The target is U6 snRNA-associated Sm-like protein LSm5, a member of the Sm-like family of RNA-binding proteins.

Target sequence: MASQLLPLELIDKCVGSKIWVVMKGDKEFTGTLTGFDDYVNMVLEDVIEFDHQSGSQTKLPKILLNGNGIAMLVPGGEGPIGGS

Starting binder, a 79-residue minibinder: SEELEEIRKRLRIVEVEDFLVIVIPLRESDSVDDVMRAITEILREEGYGDFEPIGSMEFIRSVKKRKERYFNVLFRRAQ

Here is the predicted structure of the unmutated complex.
């Protein structure tokens, strides 16, 4: 389901760029995509975590995102909805 | 048209080589089919007529006390 919107070819083209990742839960992340695998597990660096349940933002130097939890990837690192 | 311009205002388009990533917040009055048709027409007007949709989904963001519906479409250049 999520893999149809996360083709590995698109993800590969985003390596080295800032991306915005929306999780299936209440979390979103922005950060630089530094690596990924065939299961769409992703490593991001210079990360900002947005927790919509608490309203908090947390800076993290690095994070590993499990591909099973990813709903959407938007290249560019901007949240098109949060930027208004 | 006026309906297309309203949707264009809400529409986010991000191009990565031969992919387009589209995100739009949905209003309660929006029909997903109508929004999809509008996106297709807008893409033609913007010079992306050679891109075809390869997948779409709706998702919900929970922002504080509100639930917001969004529509996400992935396009790829034909060929």
């Amino acid at each position: 389901m999520a893999s149809q919107l996360l083709p590995l070819e698109l993800i590969d083209k985003c390596v080295g760029s800032k991306i915005w990742v929306v999780m299936k839960g209440d979390k979103e992340f922005t950060g630089t995509l530094t690596g990924f695998d065939d299961y769409v597990n992703m490593v991001l660096e210079d990360v900002i975590e947005f927790d919509h349940q608490s309203g908090s933002q947390t800076k993290l130097p690095k994070i590993l995102l499990n591909g099973n939890g990813i709903a959407m990837l938007v290249p560019g690192g901007e949240g098109p909805i949060g930027g208004s | 048209s006026e309906e297309l311009e309203e949707i264009r205002k809400r529409l986010r388009i991000v191009e990565v080589e031969d992919f387009l990533v589209i995100v739009i917040p949905l209003r309660e009055s929006d029909s997903v089919d109508d929004v999809m048709r509008a996106i297709t027409e807008i893409l033609r007007e913007e010079g992306y007529g050679d891109f075809e949709p390869i997948g779409s989904m709706e998702f919900i963001r929970s922002v504080k006390k509100r639930k917001e519906r969004y529509f996400n479409v992935l396009f790829r250049r034909a060929q």

The structures and the changes in binding described here all come from computational models; none of them has been measured.

The site on the target is mostly greasy, with charges at its edges. Target residues L5, L6 and P7 lead into a helix carrying E9, L10, K13 and C14. Beside them lie strand residues W20, V22, M72, L73, V74 and P75, while E28 and H52 add polar character.

The starting binder meets this site with four strands and a loop. Its V14, V16 and V21 sit near target P75, and V16 also reaches L10. Binder F19 covers P7, E9, L10 and K13, while E17 and D18 pair with the positive charge of K13. On the other strands, M57 meets L5, F59 meets V22 and M72, R61 pairs with E28 and hydrogen-bonds to H52, and R76 pairs with E9. Each step below makes one or two replacements in the best design so far, the incumbent.

## Step 1: R12->E and V16->I

With R12->E and V16->I together, the design scores far below the incumbent, which stays. In the incumbent, V16 packs against target L10 and P75, while R12 only grazes P80. The variant's own contacts are not modelled reliably. Isoleucine is still greasy and only slightly larger than valine, so lost polarity match is no explanation there; the charge reversal at 12 may matter, but the pair leaves that open.

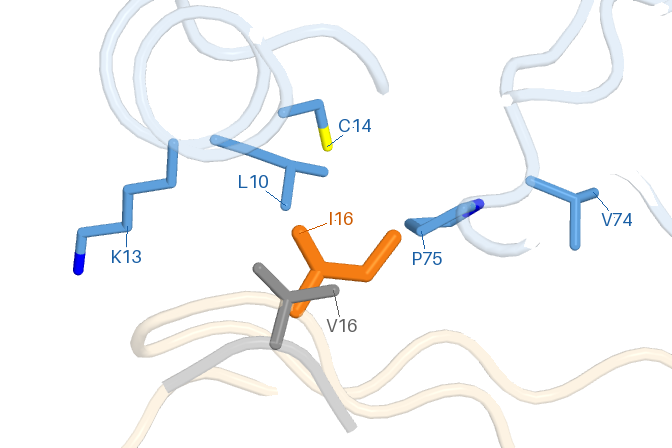
Close-up of V16->I, with the old side chain gray, the new one orange, and target residues L10, K13, C14, V74 and P75 blue. Throughout, dashed lines are the polar contacts of just the one model drawn; some don't hold up in repeat predictions, and the text doesn't count them.

## Step 2: V16->G and V21->N

V16->G and V21->N give a large drop in predicted binding, and the incumbent is kept. Both valines rest on target P75, and V16 also covers L10. Glycine has no side chain to offer and asparagine is polar, so the likely cost is greasy contact. No dependable picture of the new interface exists to confirm this, or to divide the loss between the two.

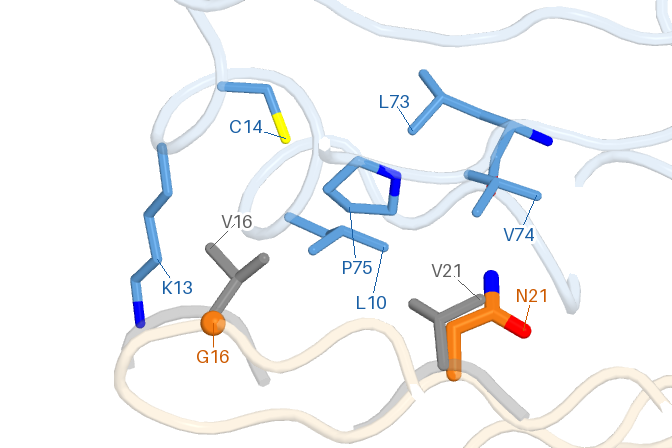
Close-up of V16->G and V21->N near target residues L10, K13, C14, L73, V74 and P75.

## Step 3: R61->Q and R76->M

Predicted affinity is far lower with R61->Q and R76->M, so neither is carried forward. The incumbent's R61 forms a salt bridge with target E28 and a hydrogen bond to H52; its R76 forms a salt bridge with E9, although K13, another positive charge, is close by. Both replacements remove a positive charge facing an acid, which probably hurts. The model does not settle where the new side chains go, and the shares of the two remain unknown.

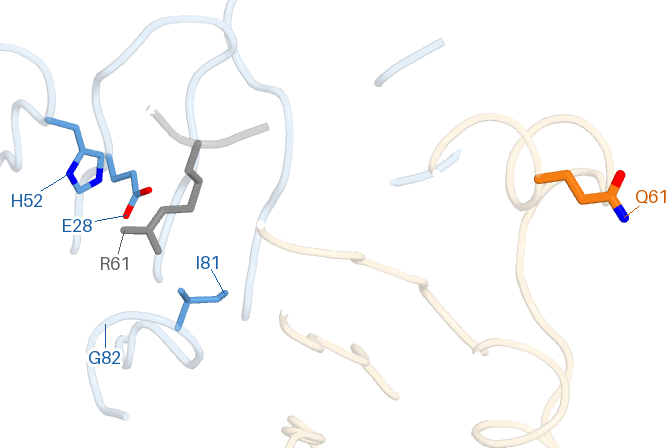
Close-up of R61->Q with target residues E28, H52, I81 and G82.

## Step 4: V16->D and R76->K

The design with V16->D and R76->K falls far below the incumbent, which remains in place. Lysine keeps the positive charge that R76 presents to target E9. Aspartate, by contrast, puts a negative charge where V16 packs on L10 and P75, and that mismatch is the more plausible problem. This is an inference only: the pair is not separated, and the variant's contacts are unresolved.

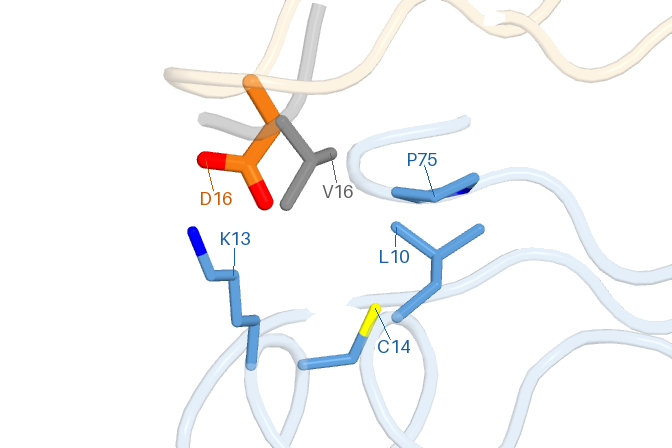
Close-up of V16->D with target residues L10, K13, C14 and P75.

## Step 5: V16->Y and F19->Q

V16->Y and F19->Q together reduce predicted binding by a large margin, leaving the incumbent as it was. F19 is the binder's broad greasy contact with the target helix, touching P7, E9, L10 and K13. Glutamine is polar and has no aromatic ring, so it likely gives up much of that cover. Tyrosine at 16 is also much bulkier than valine, and with no trustworthy model of the variant, either change could be responsible.

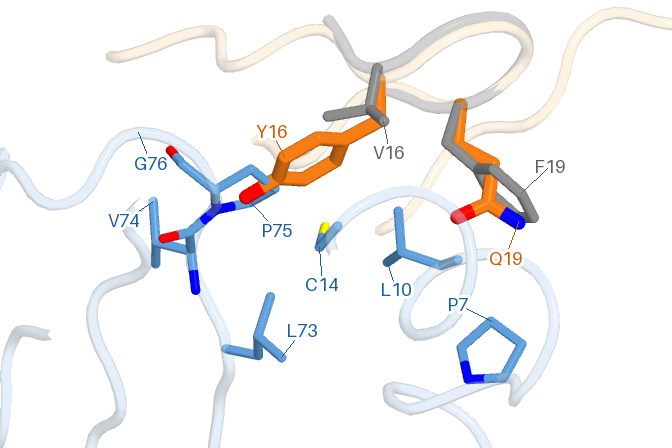
Close-up of V16->Y and F19->Q with target residues P7, L10, C14, L73, V74, P75 and G76.

## Step 6: S56->R and R76->L

This pair, S56->R and R76->L, scores below the incumbent, a plain loss rather than a large one, and is dropped. S56 makes only slight contact with target L5, whereas R76 holds a salt bridge with E9. Leucine cannot carry that charge, which may account for the loss. The effect of a new arginine at 56 is not isolated, and the new contacts are not clearly predicted.

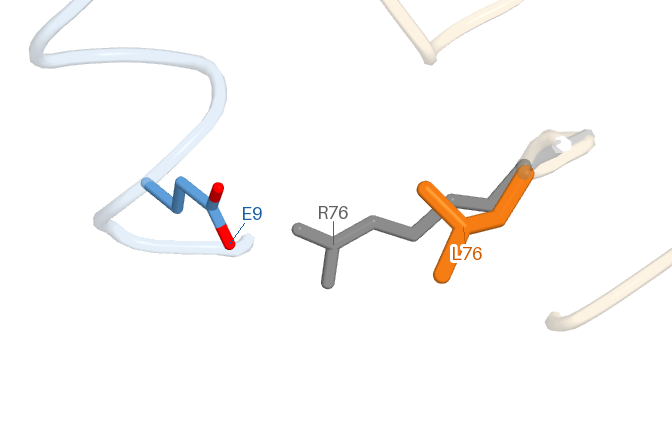
Close-up of R76->L beside target residue E9.

## Step 7: F19->V and V23->L

Predicted affinity is lower with F19->V and V23->L, and the incumbent stands. Binder V23 packs on target M72, V74 and I81, a greasy patch where leucine also belongs chemically. Valine at 19 is greasy too, but smaller than phenylalanine and without its ring, so thinner cover over the helix is a reasonable suspicion. The variant's interface is too uncertain to test it.

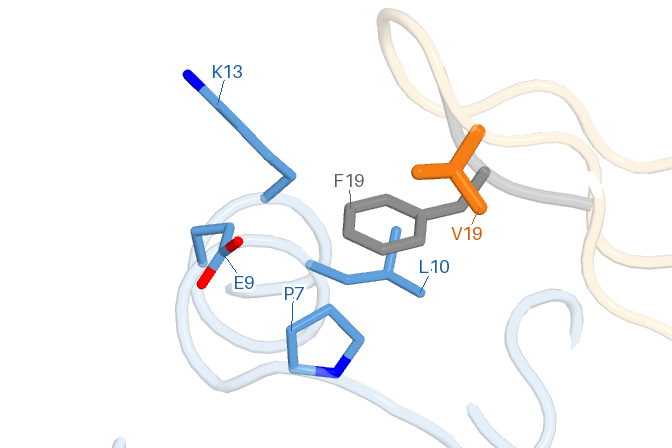
Close-up of F19->V with target residues P7, E9, L10 and K13.

## Step 8: V16->Y and D18->W

V16->Y returns, now with D18->W, and the result is far below the incumbent, which is retained. D18 sits in a loop, paired with target K13 but also near the like charge of E9. Tryptophan removes the acid that answers K13, a likely cost. Tyrosine's added bulk at 16 may contribute as well; the two are not told apart, and no clear set of new contacts emerges.

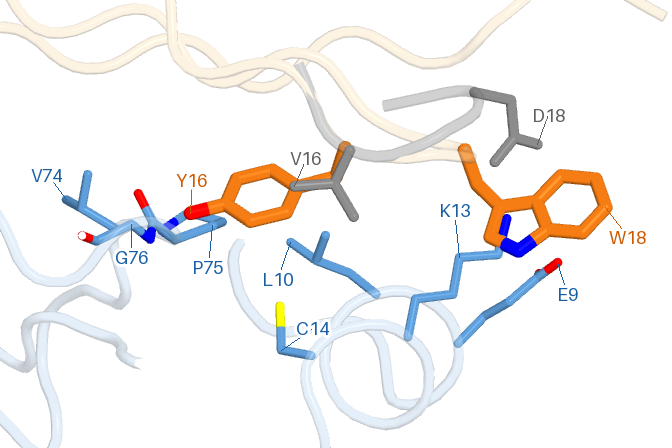
Close-up of V16->Y and D18->W with target residues E9, L10, K13, C14, V74, P75 and G76.

## Step 9: S56->M

Alone, S56->M leaves predicted binding about unchanged, and the incumbent is not replaced. The serine only brushes target L5, and so does the methionine. Elsewhere R12 gains contact with E78 and R61 with P80, without a visible benefit. Position 56 seems to sit at the margin of the interface, where a longer greasy side chain finds little to grip.

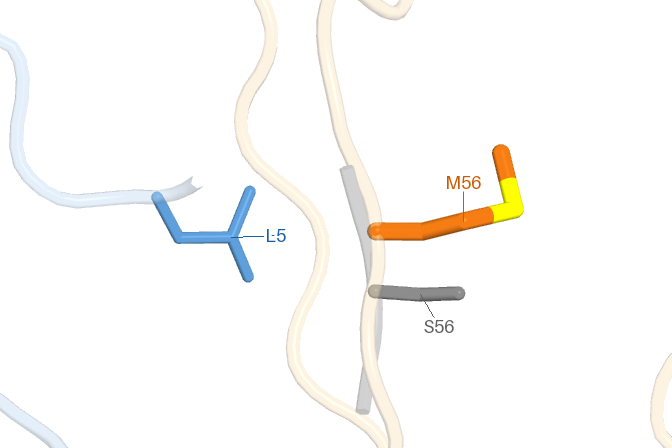
Close-up of S56->M beside target residue L5.

## Step 10: M57->Y and S62->F

With M57->Y and S62->F, predicted binding is improved, and this design becomes the new incumbent. Tyrosine at 57 keeps the packing on target L5. Residue 62, previously only near D26 and H52, now forms a hydrogen bond to Q53 through its backbone, so that bond does not depend on the phenylalanine ring itself. F59 also gains A71, and R61 now packs on H52, while L74 loses L5. Larger aromatic side chains may suit these edges, but the gain belongs to the pair.

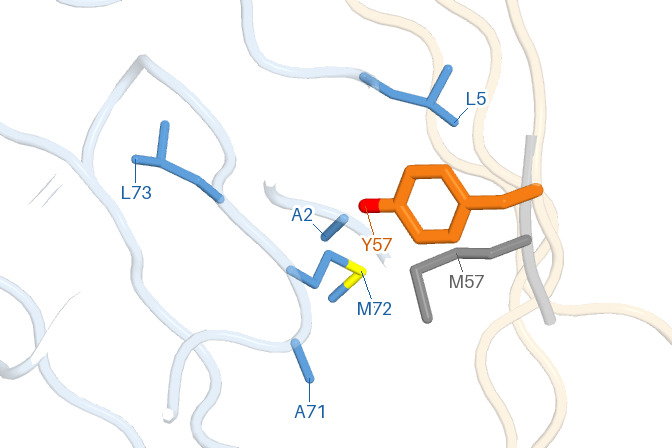
Close-up of M57->Y with target residues A2, L5, A71, M72 and L73.

## Step 11: K64->M and L74->F

K64->M with L74->F scores below the new incumbent, so both are set aside. Phenylalanine at 74 keeps L74's contacts with target P7 and L10 and even adds L6. Meanwhile M64 still only skims H52, and R61 and V63 lose their packing on that histidine. The loss around H52 may outweigh the gain at L6, though which replacement causes it is not shown.

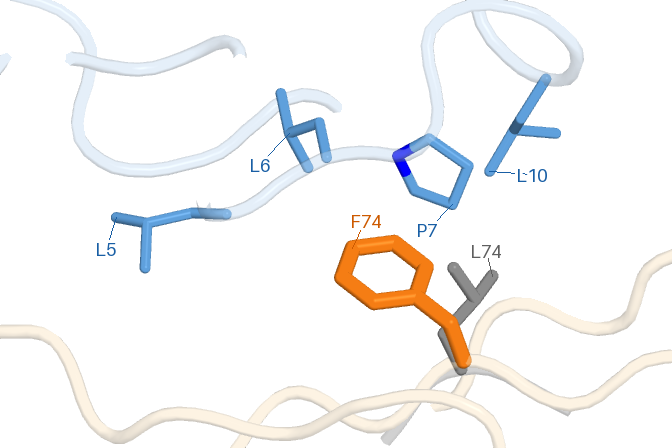
Close-up of L74->F with target residues L5, L6, P7 and L10.

## Step 12: D18->H

This single replacement, D18->H, brings a large fall in predicted affinity, and the incumbent is kept. The aspartate's salt bridge with target K13 disappears; the histidine hydrogen-bonds to E9 instead. F19 also loses its contact with K13, V23 loses V74, and R61 loses H52. Here the change at 18 stands alone, and losing the negative charge opposite K13 is the likeliest reason.

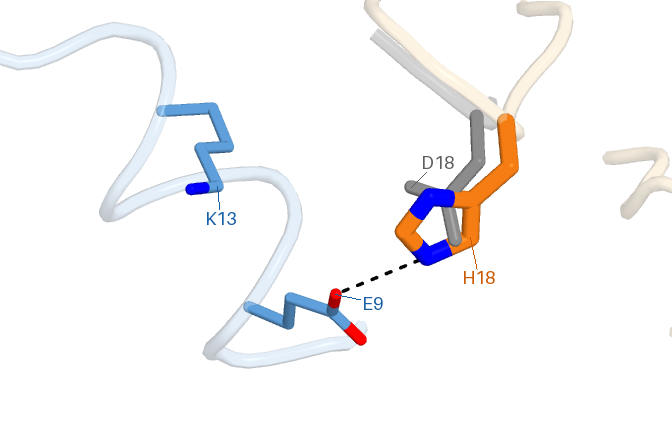
Close-up of D18->H with target residues E9 and K13.

## Step 13: R61->Q

R61->Q, seen earlier in a pair, now appears by itself, and the design scores far below the incumbent, which holds. R61 has a salt bridge with target E28, plus a hydrogen bond to and packing on H52. Glutamine is polar but uncharged, so it cannot replace the salt bridge. The new contacts are not reliably modelled, but this change alone is enough for a large predicted loss.

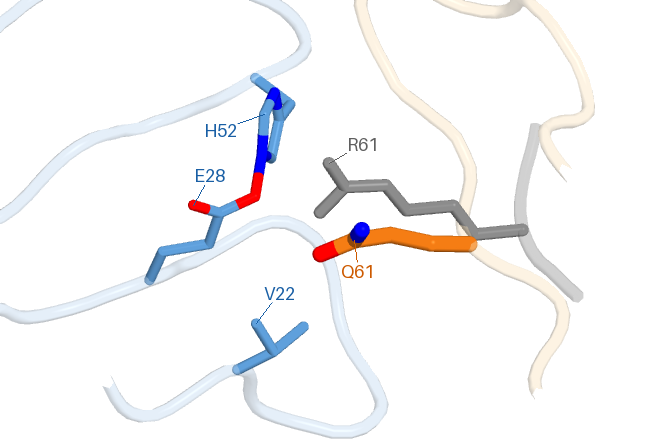
Close-up of R61->Q with target residues V22, E28 and H52.

## Step 14: V21->A

V21->A improves predicted binding, and the smaller side chain is carried forward. Valine touches target L10 and P75; alanine keeps only P75. V16 and V23 each lose a contact too, while Y57 gains M72. Fewer contacts with a better result is not explained by the contact list. One possibility is that a small greasy residue relieves crowding here.

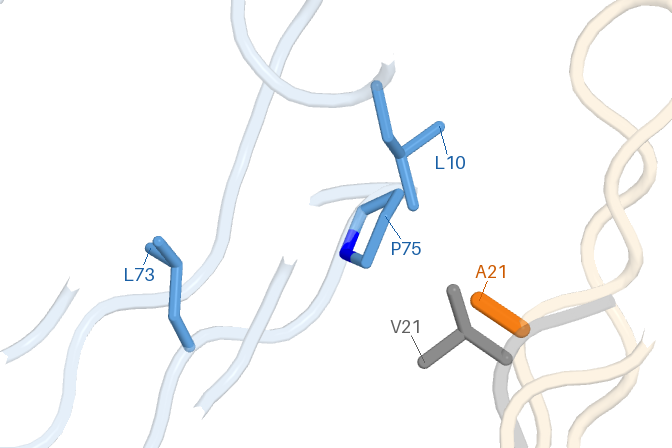
Close-up of V21->A with target residues L10, L73 and P75.

## Step 15: V16->Y and Y70->L

V16->Y and Y70->L drop the design far below the incumbent, so neither is kept. V16 now packs on target L10 and K13, and Y70 covers W20, M72 and I81. Leucine is greasy but lacks an aromatic ring to set against W20, and tyrosine may again be too bulky at 16. The variant's contacts are not settled, nor is the blame.

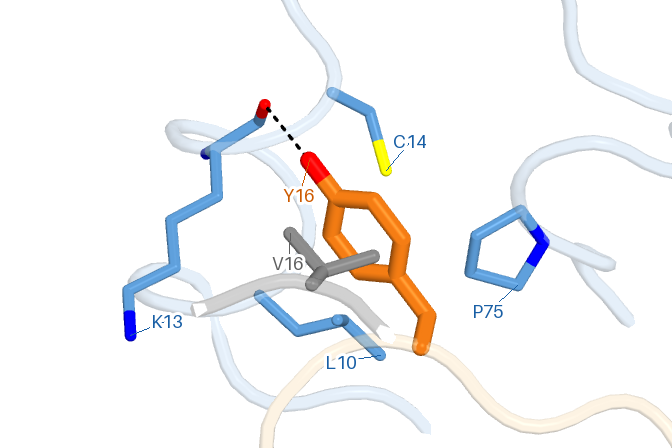
Close-up of V16->Y with target residues L10, K13, C14 and P75.

## Step 16: F19->M

On its own, F19->M causes a large reduction in predicted binding, and the incumbent remains. Methionine still packs on target E9 and K13 but loses L10. Being greasy is evidently not sufficient at this position in the model; the broad aromatic ring of phenylalanine probably matters.

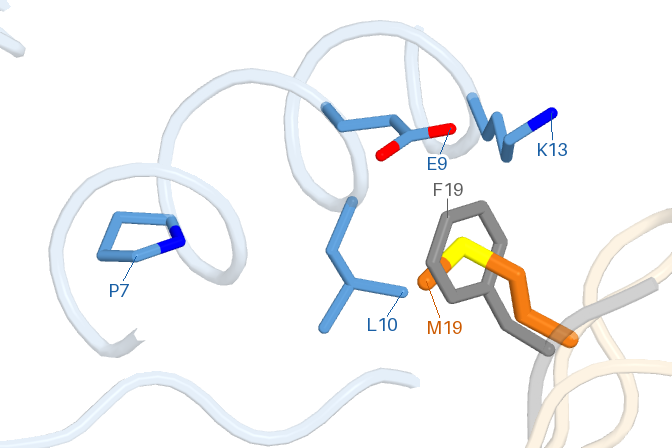
Close-up of F19->M with target residues P7, E9, L10 and K13.

## Step 17: Y57->I and N72->L

Y57->I and N72->L score far below the incumbent and are not adopted. Y57 packs on target L5 and M72, and N72 also packs on M72. Isoleucine gives up the aromatic ring, while leucine gives up a polar group; either may cost binding. The interface that results is not clearly predicted.

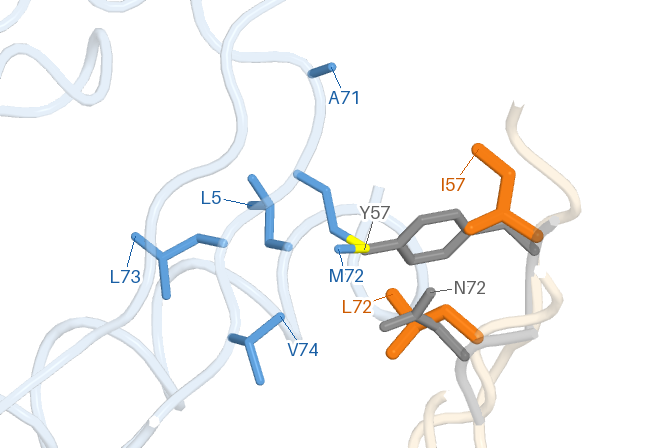
Close-up of Y57->I and N72->L with target residues L5, A71, M72, L73 and V74.

## Step 18: F59->W and F62->H

Predicted affinity is far lower with F59->W and F62->H, and the incumbent stays. W59 keeps target V22 and M72 and adds W20, but loses A71. H62 has only slight contact with D26 and H52. R61 gains packing on W20, E28 and P80 yet loses its hydrogen bond to and packing on H52. The larger ring at 59 may disturb its neighbors, though the pair hides which change matters.

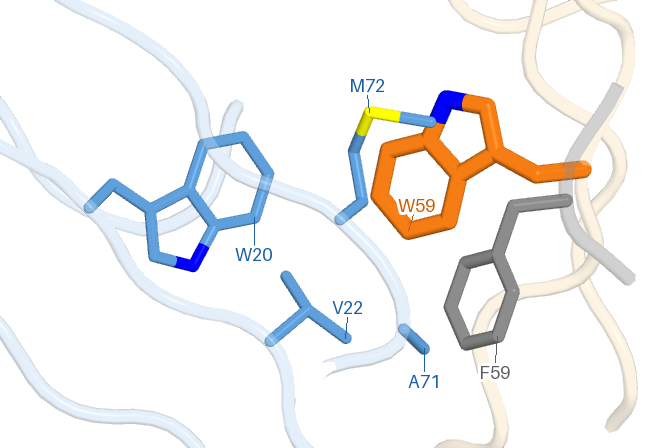
Close-up of F59->W with target residues W20, V22, A71 and M72.

## Step 19: Y70->W and N72->Q

Y70->W and N72->Q together improve predicted binding and become the incumbent. W70 keeps its packing on target W20 while giving up M72 and I81. Q72 exchanges packing on M72 for a side-chain hydrogen bond to the backbone of L73. Y57 gains L6 and R61 gains W20. An aromatic partner for W20 and a polar side chain near L73 both make chemical sense, but their separate contributions are unknown.

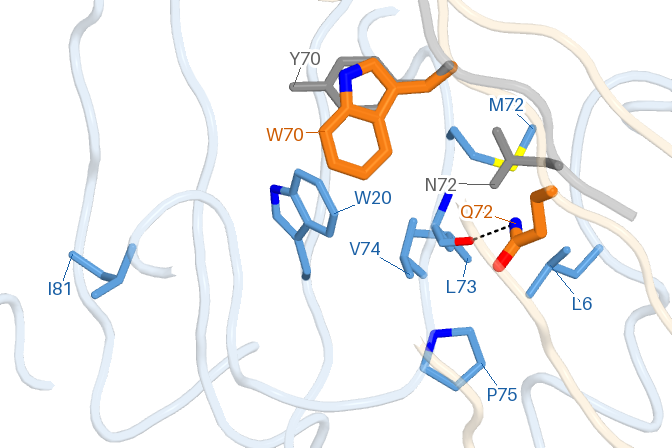
Close-up of Y70->W and N72->Q with target residues L6, W20, M72, L73, V74, P75 and I81.

## The final design

The best design overall is the one from this last step. It carries M57->Y, S62->F, V21->A, Y70->W and N72->Q, and its predicted binding is far better than that of the start.

Final binder: SEELEEIRKRLRIVEVEDFLAIVIPLRESDSVDDVMRAITEILREEGYGDFEPIGSYEFIRFVKKRKERWFQVLFRRAQ

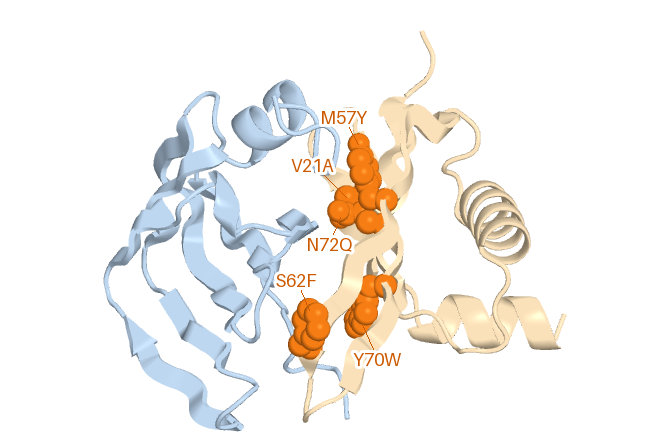
The whole final complex, with the target pale blue, the binder pale orange, and the side chains that differ from the start shown as orange spheres.

## What this target wants from a binder

The predictions favor a greasy center framed by well-placed charges. Against the target helix, binder position 19 wants phenylalanine: methionine alone is much worse, and neither valine nor glutamine helps in pairs. Position 18 wants an acid for K13, and position 61 wants arginine for E28 and H52; single replacements at both support this. Arginine at 76 faces E9 and is best kept, though it was changed only in pairs.

Near P75, position 21 favors small, greasy alanine. Valine is the safest choice at 16, since every alternative fails, but always alongside another change. Aromatic residues at 57, 62 and 70 and glutamine at 72 belong to the improved designs, with credit shared within each pair.

What to avoid is removing the charges that answer K13 and E28, trimming the ring at 19, or assuming that bigger is better: extra length at 56 brings nothing, and less bulk at 21 helps.